# Shaping a nanobody against ClpS

A tryptophan in a loop of ClpS, the ATP-dependent Clp protease adapter protein from Mycobacteriales, marked the site addressed by a 123-residue nanobody. Around it lay strands and helical surface bearing both nonpolar and charged side chains. All structures and effects on binding described here are a model's predictions, plausible but unmeasured.

Target sequence: MGLCNTNLTLSAAQATPEAVEYTEILEAEDRPWVTVVWDDPVNLMHYVTYIFQKLFGYSKAKATELMLQVHNEGKAVVSSGSRDKMEHDVRRLHAAGLWATMQRDD

Starting nanobody: QVQLQESGGGLVQAGGSLRLSCTTSGRTSSLDVVSWFRQAPGEEREFVGAIRLIGDRTYYADSVKGRFTISRDNAKNTFYLQMNSLKTEDTAVYYCAAAKEFLSIDDEYFDYWGQGTQVTVSS

In silico complex, binder last:
Amino acid sequence: MGLCNTNLTLSAAQATPEAVEYTEILEAEDRPWVTVVWDDPVNLMHYVTYIFQKLFGYSKAKATELMLQVHNEGKAVVSSGSRDKMEHDVRRLHAAGLWATMQRDD
Amino acid sequence: QVQLQESGGGLVQAGGSLRLSCTTSGRTSSLDVVSWFRQAPGEEREFVGAIRLIGDRTYYADSVKGRFTISRDNAKNTFYLQMNSLKTEDTAVYYCAAAKEFLSIDDEYFDYWGQGTQVTVSS
Repeated sequence: MGLCNTNLTLSAAQATPEAVEYTEILEAEDRPWVTVVWDDPVNLMHYVTYIFQKLFGYSKAKATELMLQVHNEGKAVVSSGSRDKMEHDVRRLHAAGLWATMQRDD
Repeated sequence: QVQLQESGGGLVQAGGSLRLSCTTSGRTSSLDVVSWFRQAPGEEREFVGAIRLIGDRTYYADSVKGRFTISRDNAKNTFYLQMNSLKTEDTAVYYCAAAKEFLSIDDEYFDYWGQGTQVTVSS
């Protein structure tokens, strides 16, 4: 914890020499979150590419790469950041008609 | 304010089928999503599938896609999980859950939970 809960154990900082007990530590204040877009047969590939460029500012090449990952692998991570920012990104994607969710990247 | 009750669990042989039900009551008009989760012993609870209530669009985890189907019967306030081609790795306690806003498949984003129903698939 430092540790306090909800969270906090061996985050990126490697601040625990052993054995620190366990638990408690609180979360690192902002564990990274990601927004994942999932394949959805109703959305055309060109539309998905366009939305990735529009909402996230990607180049056409990067947006196409992500869209192909969604199409071929079933999902792709399209942004990362704080919990609040990812909630905002999910809401924008839903408003554009895409299936998206967020999750912690741990 | 929203209550969920699962039923229909039981023992079934591999390759068989089973249908689970989730009956909802209370202020269900505010819900955006109903989802099914499952938890095998010693594992974390995992997402199985969801139905968004606007448009009845359904979504499934890769491990069950093509074998499981979610549907609803509005007249009975009930959601179903039809499980076909069951495998022993489908053995788990199955939960239905609901949320006012579908932001995540992570269980912490679901506000309302049923008590769970056991499904056991024997080989």

Residues are numbered sequentially along each chain, without an antibody numbering scheme. Each variant was compared with its parent, the best design up to that point.

## The surface around target W99

The first substitution, Y59L, replaced a CDR2 tyrosine that rested against the target's loop tryptophan, W99. For this variant, predicted binding improved. The leucine kept that contact and also reached target W38, suggesting that a branched aliphatic side chain suited the two rings. Binder R52 gained contact with target H94, and binder R57 with W99. Y59L was carried forward.

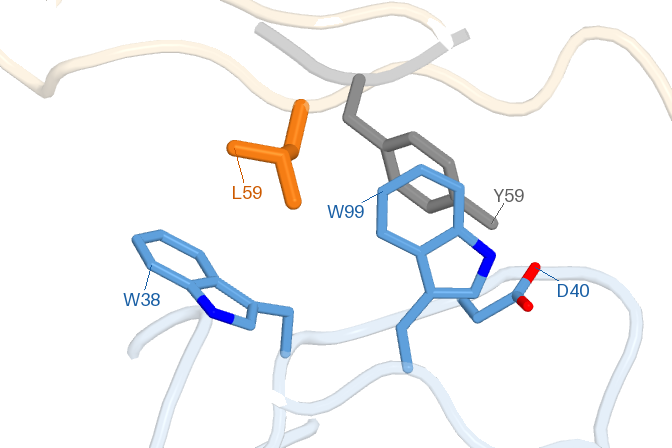
Y59L, with the old side chain in gray, the new one in orange, and target W38, D40 and W99 in blue. The close-ups each come from a single predicted structure, whose polar contacts are dashed; some don't hold up in repeat predictions, and the text doesn't count them.

In CDR3, F102T removed a ring that lay against target W99 and T101. The nanobody was predicted to bind neither more tightly nor more loosely, and the parent was retained. Threonine instead touched target H94 and made a backbone hydrogen bond to it. Gains elsewhere may have balanced losses, which included a salt bridge from binder D62 to target K75.

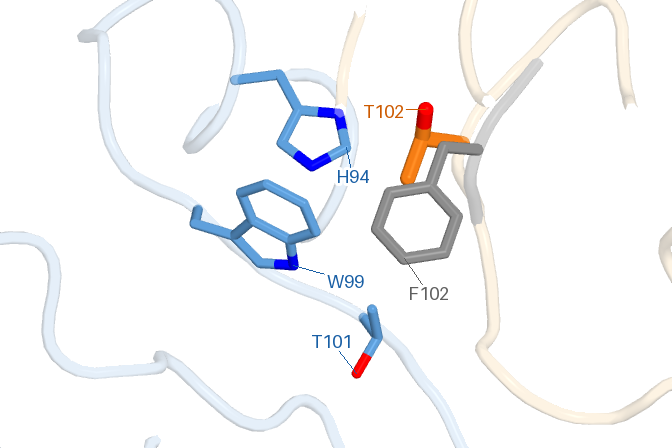
F102T beside target H94, W99 and T101.

R52L replaced the CDR2 arginine that touched target H94 and W99. It appeared to have no effect on modelled binding and was not kept. Leucine retained only W99, so the contact with H94 probably contributed little.

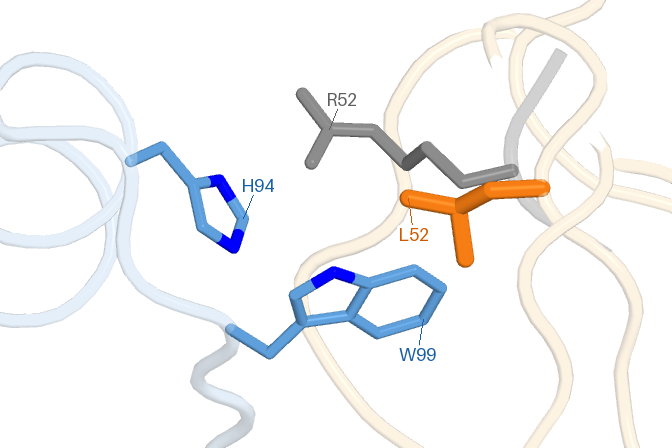
R52L with target H94 and W99.

## CDR3 and the target's helical surface

L103W enlarged a leucine that nestled against target E87, V90 and R91 while its backbone hydrogen-bonded to that of target M102. Predicted affinity was greatly reduced. The model could not place this variant with confidence, leaving no reliable contacts to interpret, although the indole may simply have been too large.

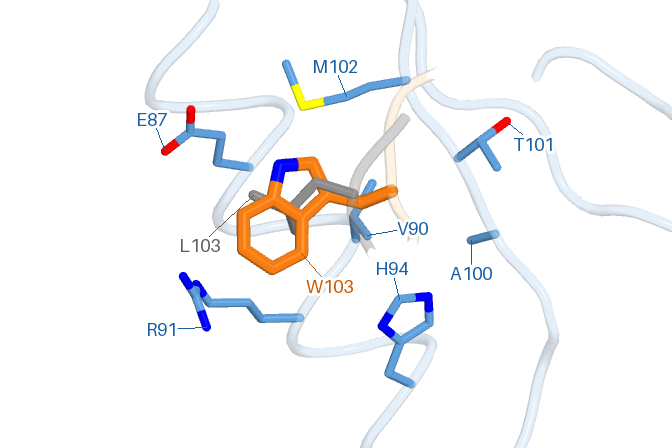
L103W among target E87, V90, R91, H94, A100, T101 and M102.

Y109F removed the hydroxyl from a CDR3 tyrosine that contacted target W33 and R83 and hydrogen-bonded to the latter. For this variant, binding was expected to improve. Phenylalanine kept both neighbors and added target M102, so nonpolar packing probably mattered more here than the hydrogen bond. Y109F joined Y59L in the parent, although binder D62 lost its salt bridge to target K75 and binder L103 lost contact with target R91.

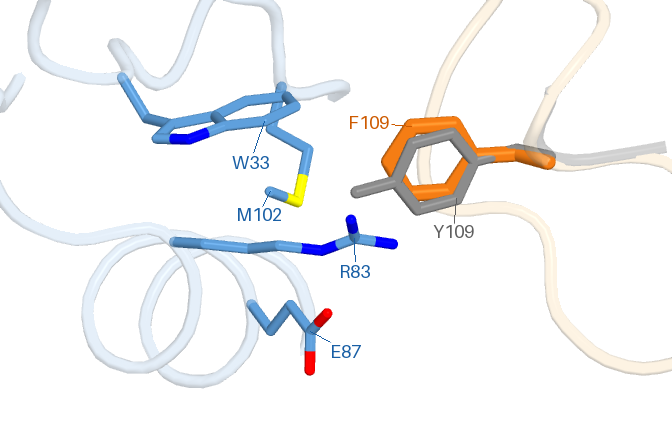
Y109F with target W33, R83, E87 and M102.

## CDR1 and CDR2

V34M lengthened a CDR1 residue that had no consistent contact with ClpS. The modelled complex was neither tighter nor looser, and valine stayed. Methionine also found no lasting partner, as expected for a position outside the interface.

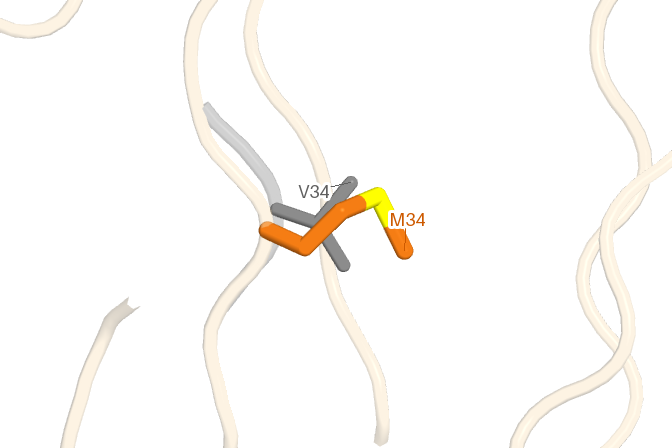
V34M, with no target residue near enough to be drawn.

R52S shortened the CDR2 arginine, which in this parent touched only target W99. The substitution appeared to leave predicted binding unaffected and was set aside. Serine still met W99. Together with R52L, this suggested that the position required neither length nor positive charge.

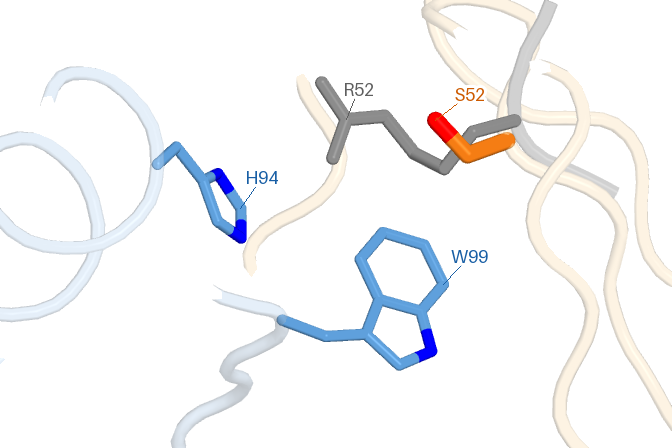
R52S beside target H94 and W99.

## CDR3 along the strand at target M102

L103F put a ring in place of the leucine that now contacted target E87, V90 and M102. Computed affinity was reduced. Phenylalanine preserved those contacts and the backbone hydrogen bond, and even added target R91. As with tryptophan, an aromatic side chain probably fitted less comfortably than leucine.

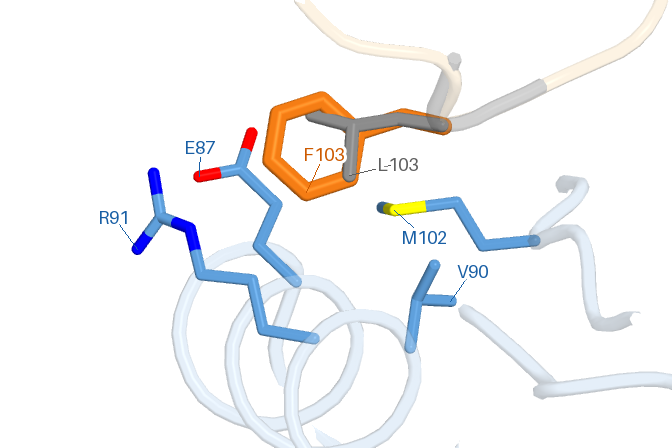
L103F among target E87, V90, R91 and M102.

D106S removed the charge from a CDR3 aspartate that only grazed target Q103. For this variant, predicted binding persisted unchanged, and the parent stood. Serine made no stable contact, implying that little had depended on that glancing touch.

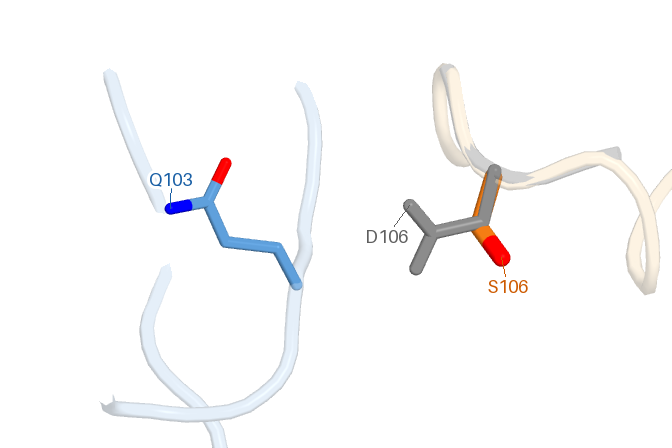
D106S near target Q103.

L103N exchanged the leucine lying against target E87, V90 and M102 for a polar residue of similar size. The result was predicted to be a far looser binder. Asparagine kept the backbone hydrogen bond to M102 but lost the side-chain packing. Taken together, the three substitutions suggested that this position needed both nonpolar character and moderate size.

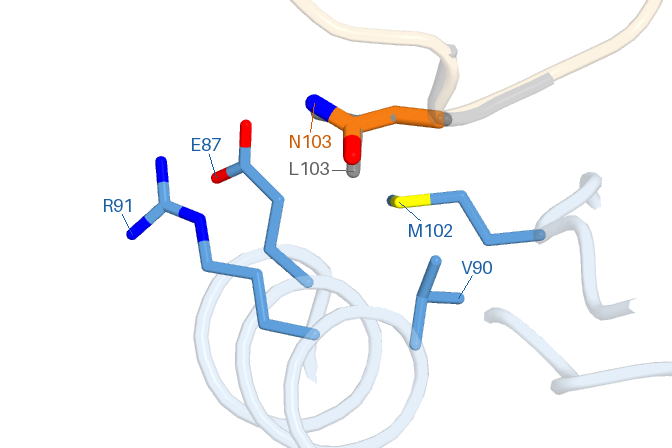
L103N with target E87, V90, R91 and M102.

## The charges around target R91

E101R reversed the charge of a CDR3 glutamate that lay against target R91 and formed a salt bridge with it. In the model, this impaired binding. Arginine found a new salt bridge with target E87 but remained beside R91, where repulsion and the loss of the original pairing probably outweighed the gain.

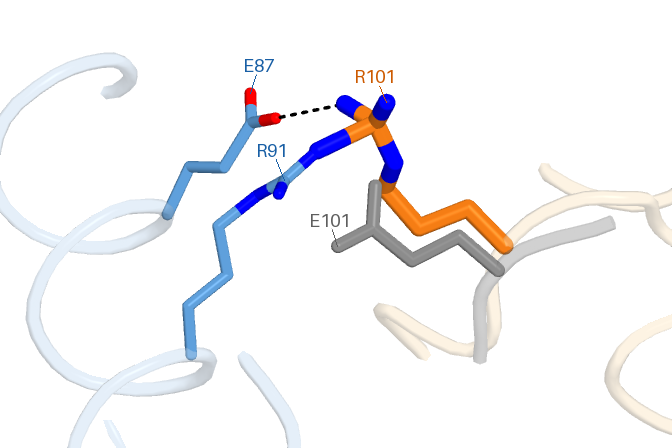
E101R with target E87 and R91.

E101Y replaced the same partner of target R91 with a neutral aromatic residue. Predicted affinity fell. Tyrosine touched target R91 and H94 and hydrogen-bonded to the histidine, yet these contacts apparently could not replace the salt bridge to R91. Both substitutions had broken that pair, and the glutamate was retained.

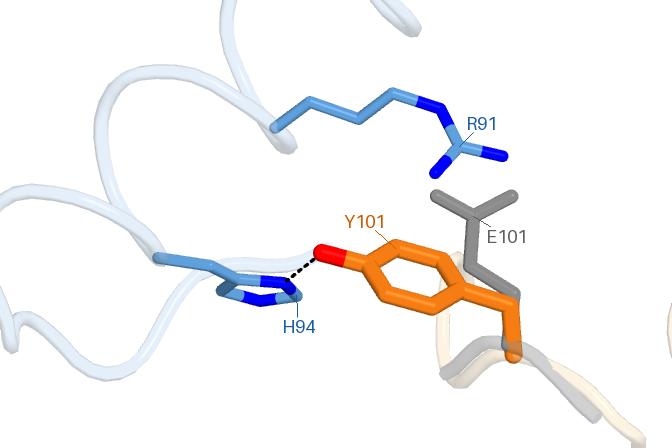
E101Y beside target R91 and H94.

## CDR3 beside target W99 and T101

F102M placed a flexible chain where the binder's phenylalanine met target W99 and T101. For this variant, computed binding stayed about the same, so the parent was kept. The methionine touched only W99, another indication that the ring was dispensable.

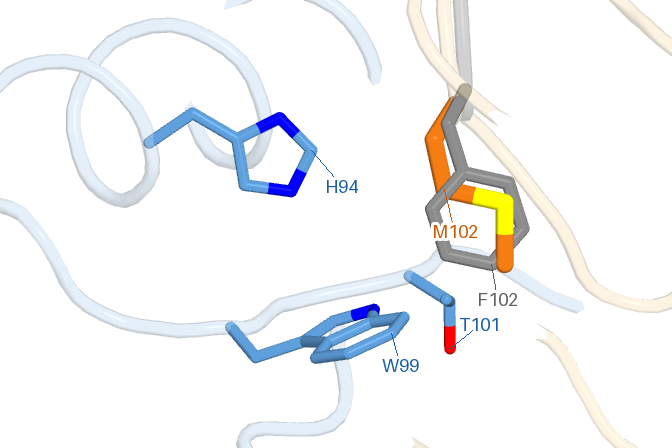
F102M with target H94, W99 and T101.

F102L exchanged the same ring, still against target W99 and T101, for a branched side chain. This was predicted to make a tighter binder. Leucine held both contacts and added target H94, a combination that phenylalanine, threonine and methionine had each covered only in part and that may explain the gain.

CDR2 may also have contributed: binder A50 met target W99, while binder R57 touched target V42 and made a backbone hydrogen bond to W99. Binder F109 lost contact with target M102. F102L was carried forward.

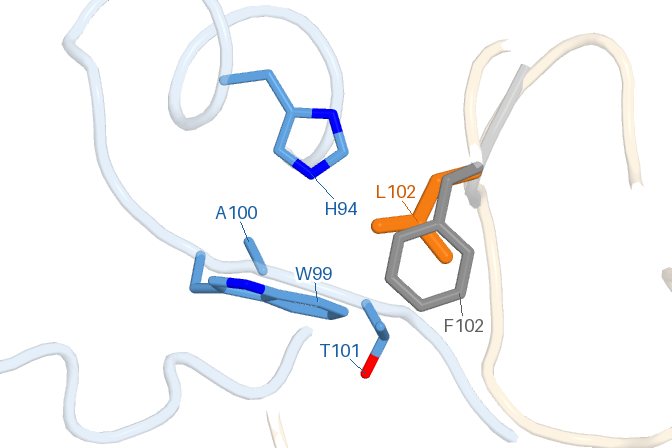
F102L among target H94, W99, A100 and T101.

## CDR3 near target W33 and W38

D106M replaced an aspartate that had no persistent target contact in the new parent. It appeared to impair modelled binding. Methionine reached target W33, Q103 and R104, but among other shifts, binder A50 lost contact with target W99, binder R57 lost its backbone hydrogen bond there, and binder L103 no longer packed against target M102. Since serine had been tolerated, the added bulk may have disturbed how the nanobody sat.

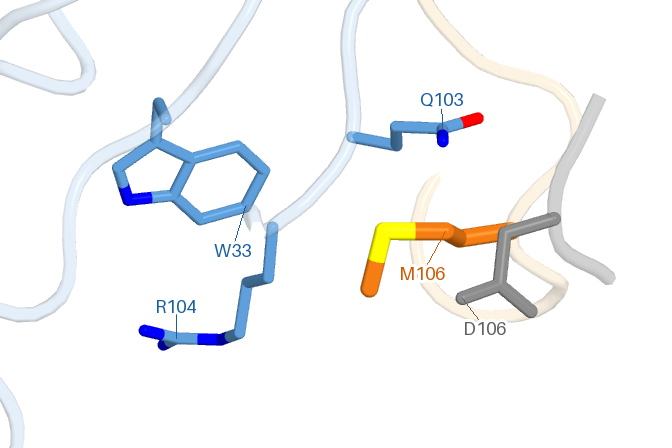
D106M with target W33, Q103 and R104.

I105M altered the CDR3 isoleucine that leaned on target W38. Predicted affinity dropped sharply. Methionine still touched W38, while binder A50 again lost target W99 and binder R57 traded its backbone hydrogen bond there for packing. These changes did not fully explain so large an effect, and isoleucine's branched shape may have helped hold the loop in place.

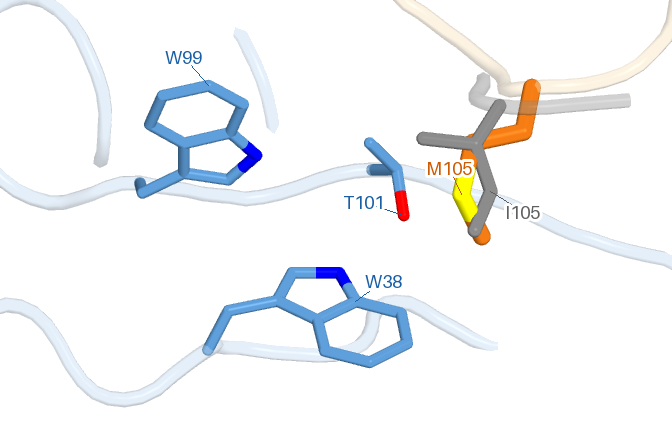
I105M beside target W38, W99 and T101.

## The whole interface

The best design was Y59L/F102L/Y109F. It was predicted to bind far better than the starting nanobody, and its interface was modelled with confidence.

Final nanobody: QVQLQESGGGLVQAGGSLRLSCTTSGRTSSLDVVSWFRQAPGEEREFVGAIRLIGDRTLYADSVKGRFTISRDNAKNTFYLQMNSLKTEDTAVYYCAAAKELLSIDDEFFDYWGQGTQVTVSS

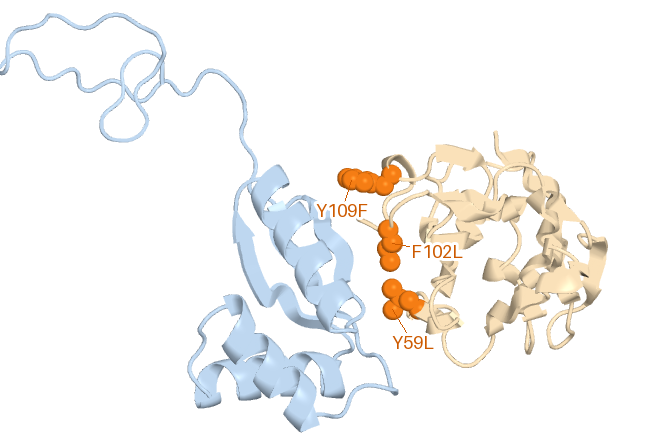
The final complex, with ClpS in pale blue, the nanobody in pale orange and the side chains of Y59L/F102L/Y109F as orange spheres.

The predictions favored a binder that covered the target's tryptophans with well-fitted nonpolar side chains: L59 against target W38 and W99, L102 against target H94, W99 and T101, I105 against target W38, and F109 against target W33 and R83. They also favored leucine at binder position 103, beside target V90 and paired through its backbone with target M102, and glutamate at position 101, opposite target R91. Binder R57 formed a salt bridge with target D40 and binder S104 hydrogen-bonded to the backbone of target M102, although neither position was varied. Binder positions 34 and 52 tolerated the substitutions tried.

The predictions argued against aromatic or polar residues at binder position 103, methionine at 105 or 106, and loss of the negative charge at 101. On this surface, suitable shape and charge were better guides to predicted binding than added contacts alone.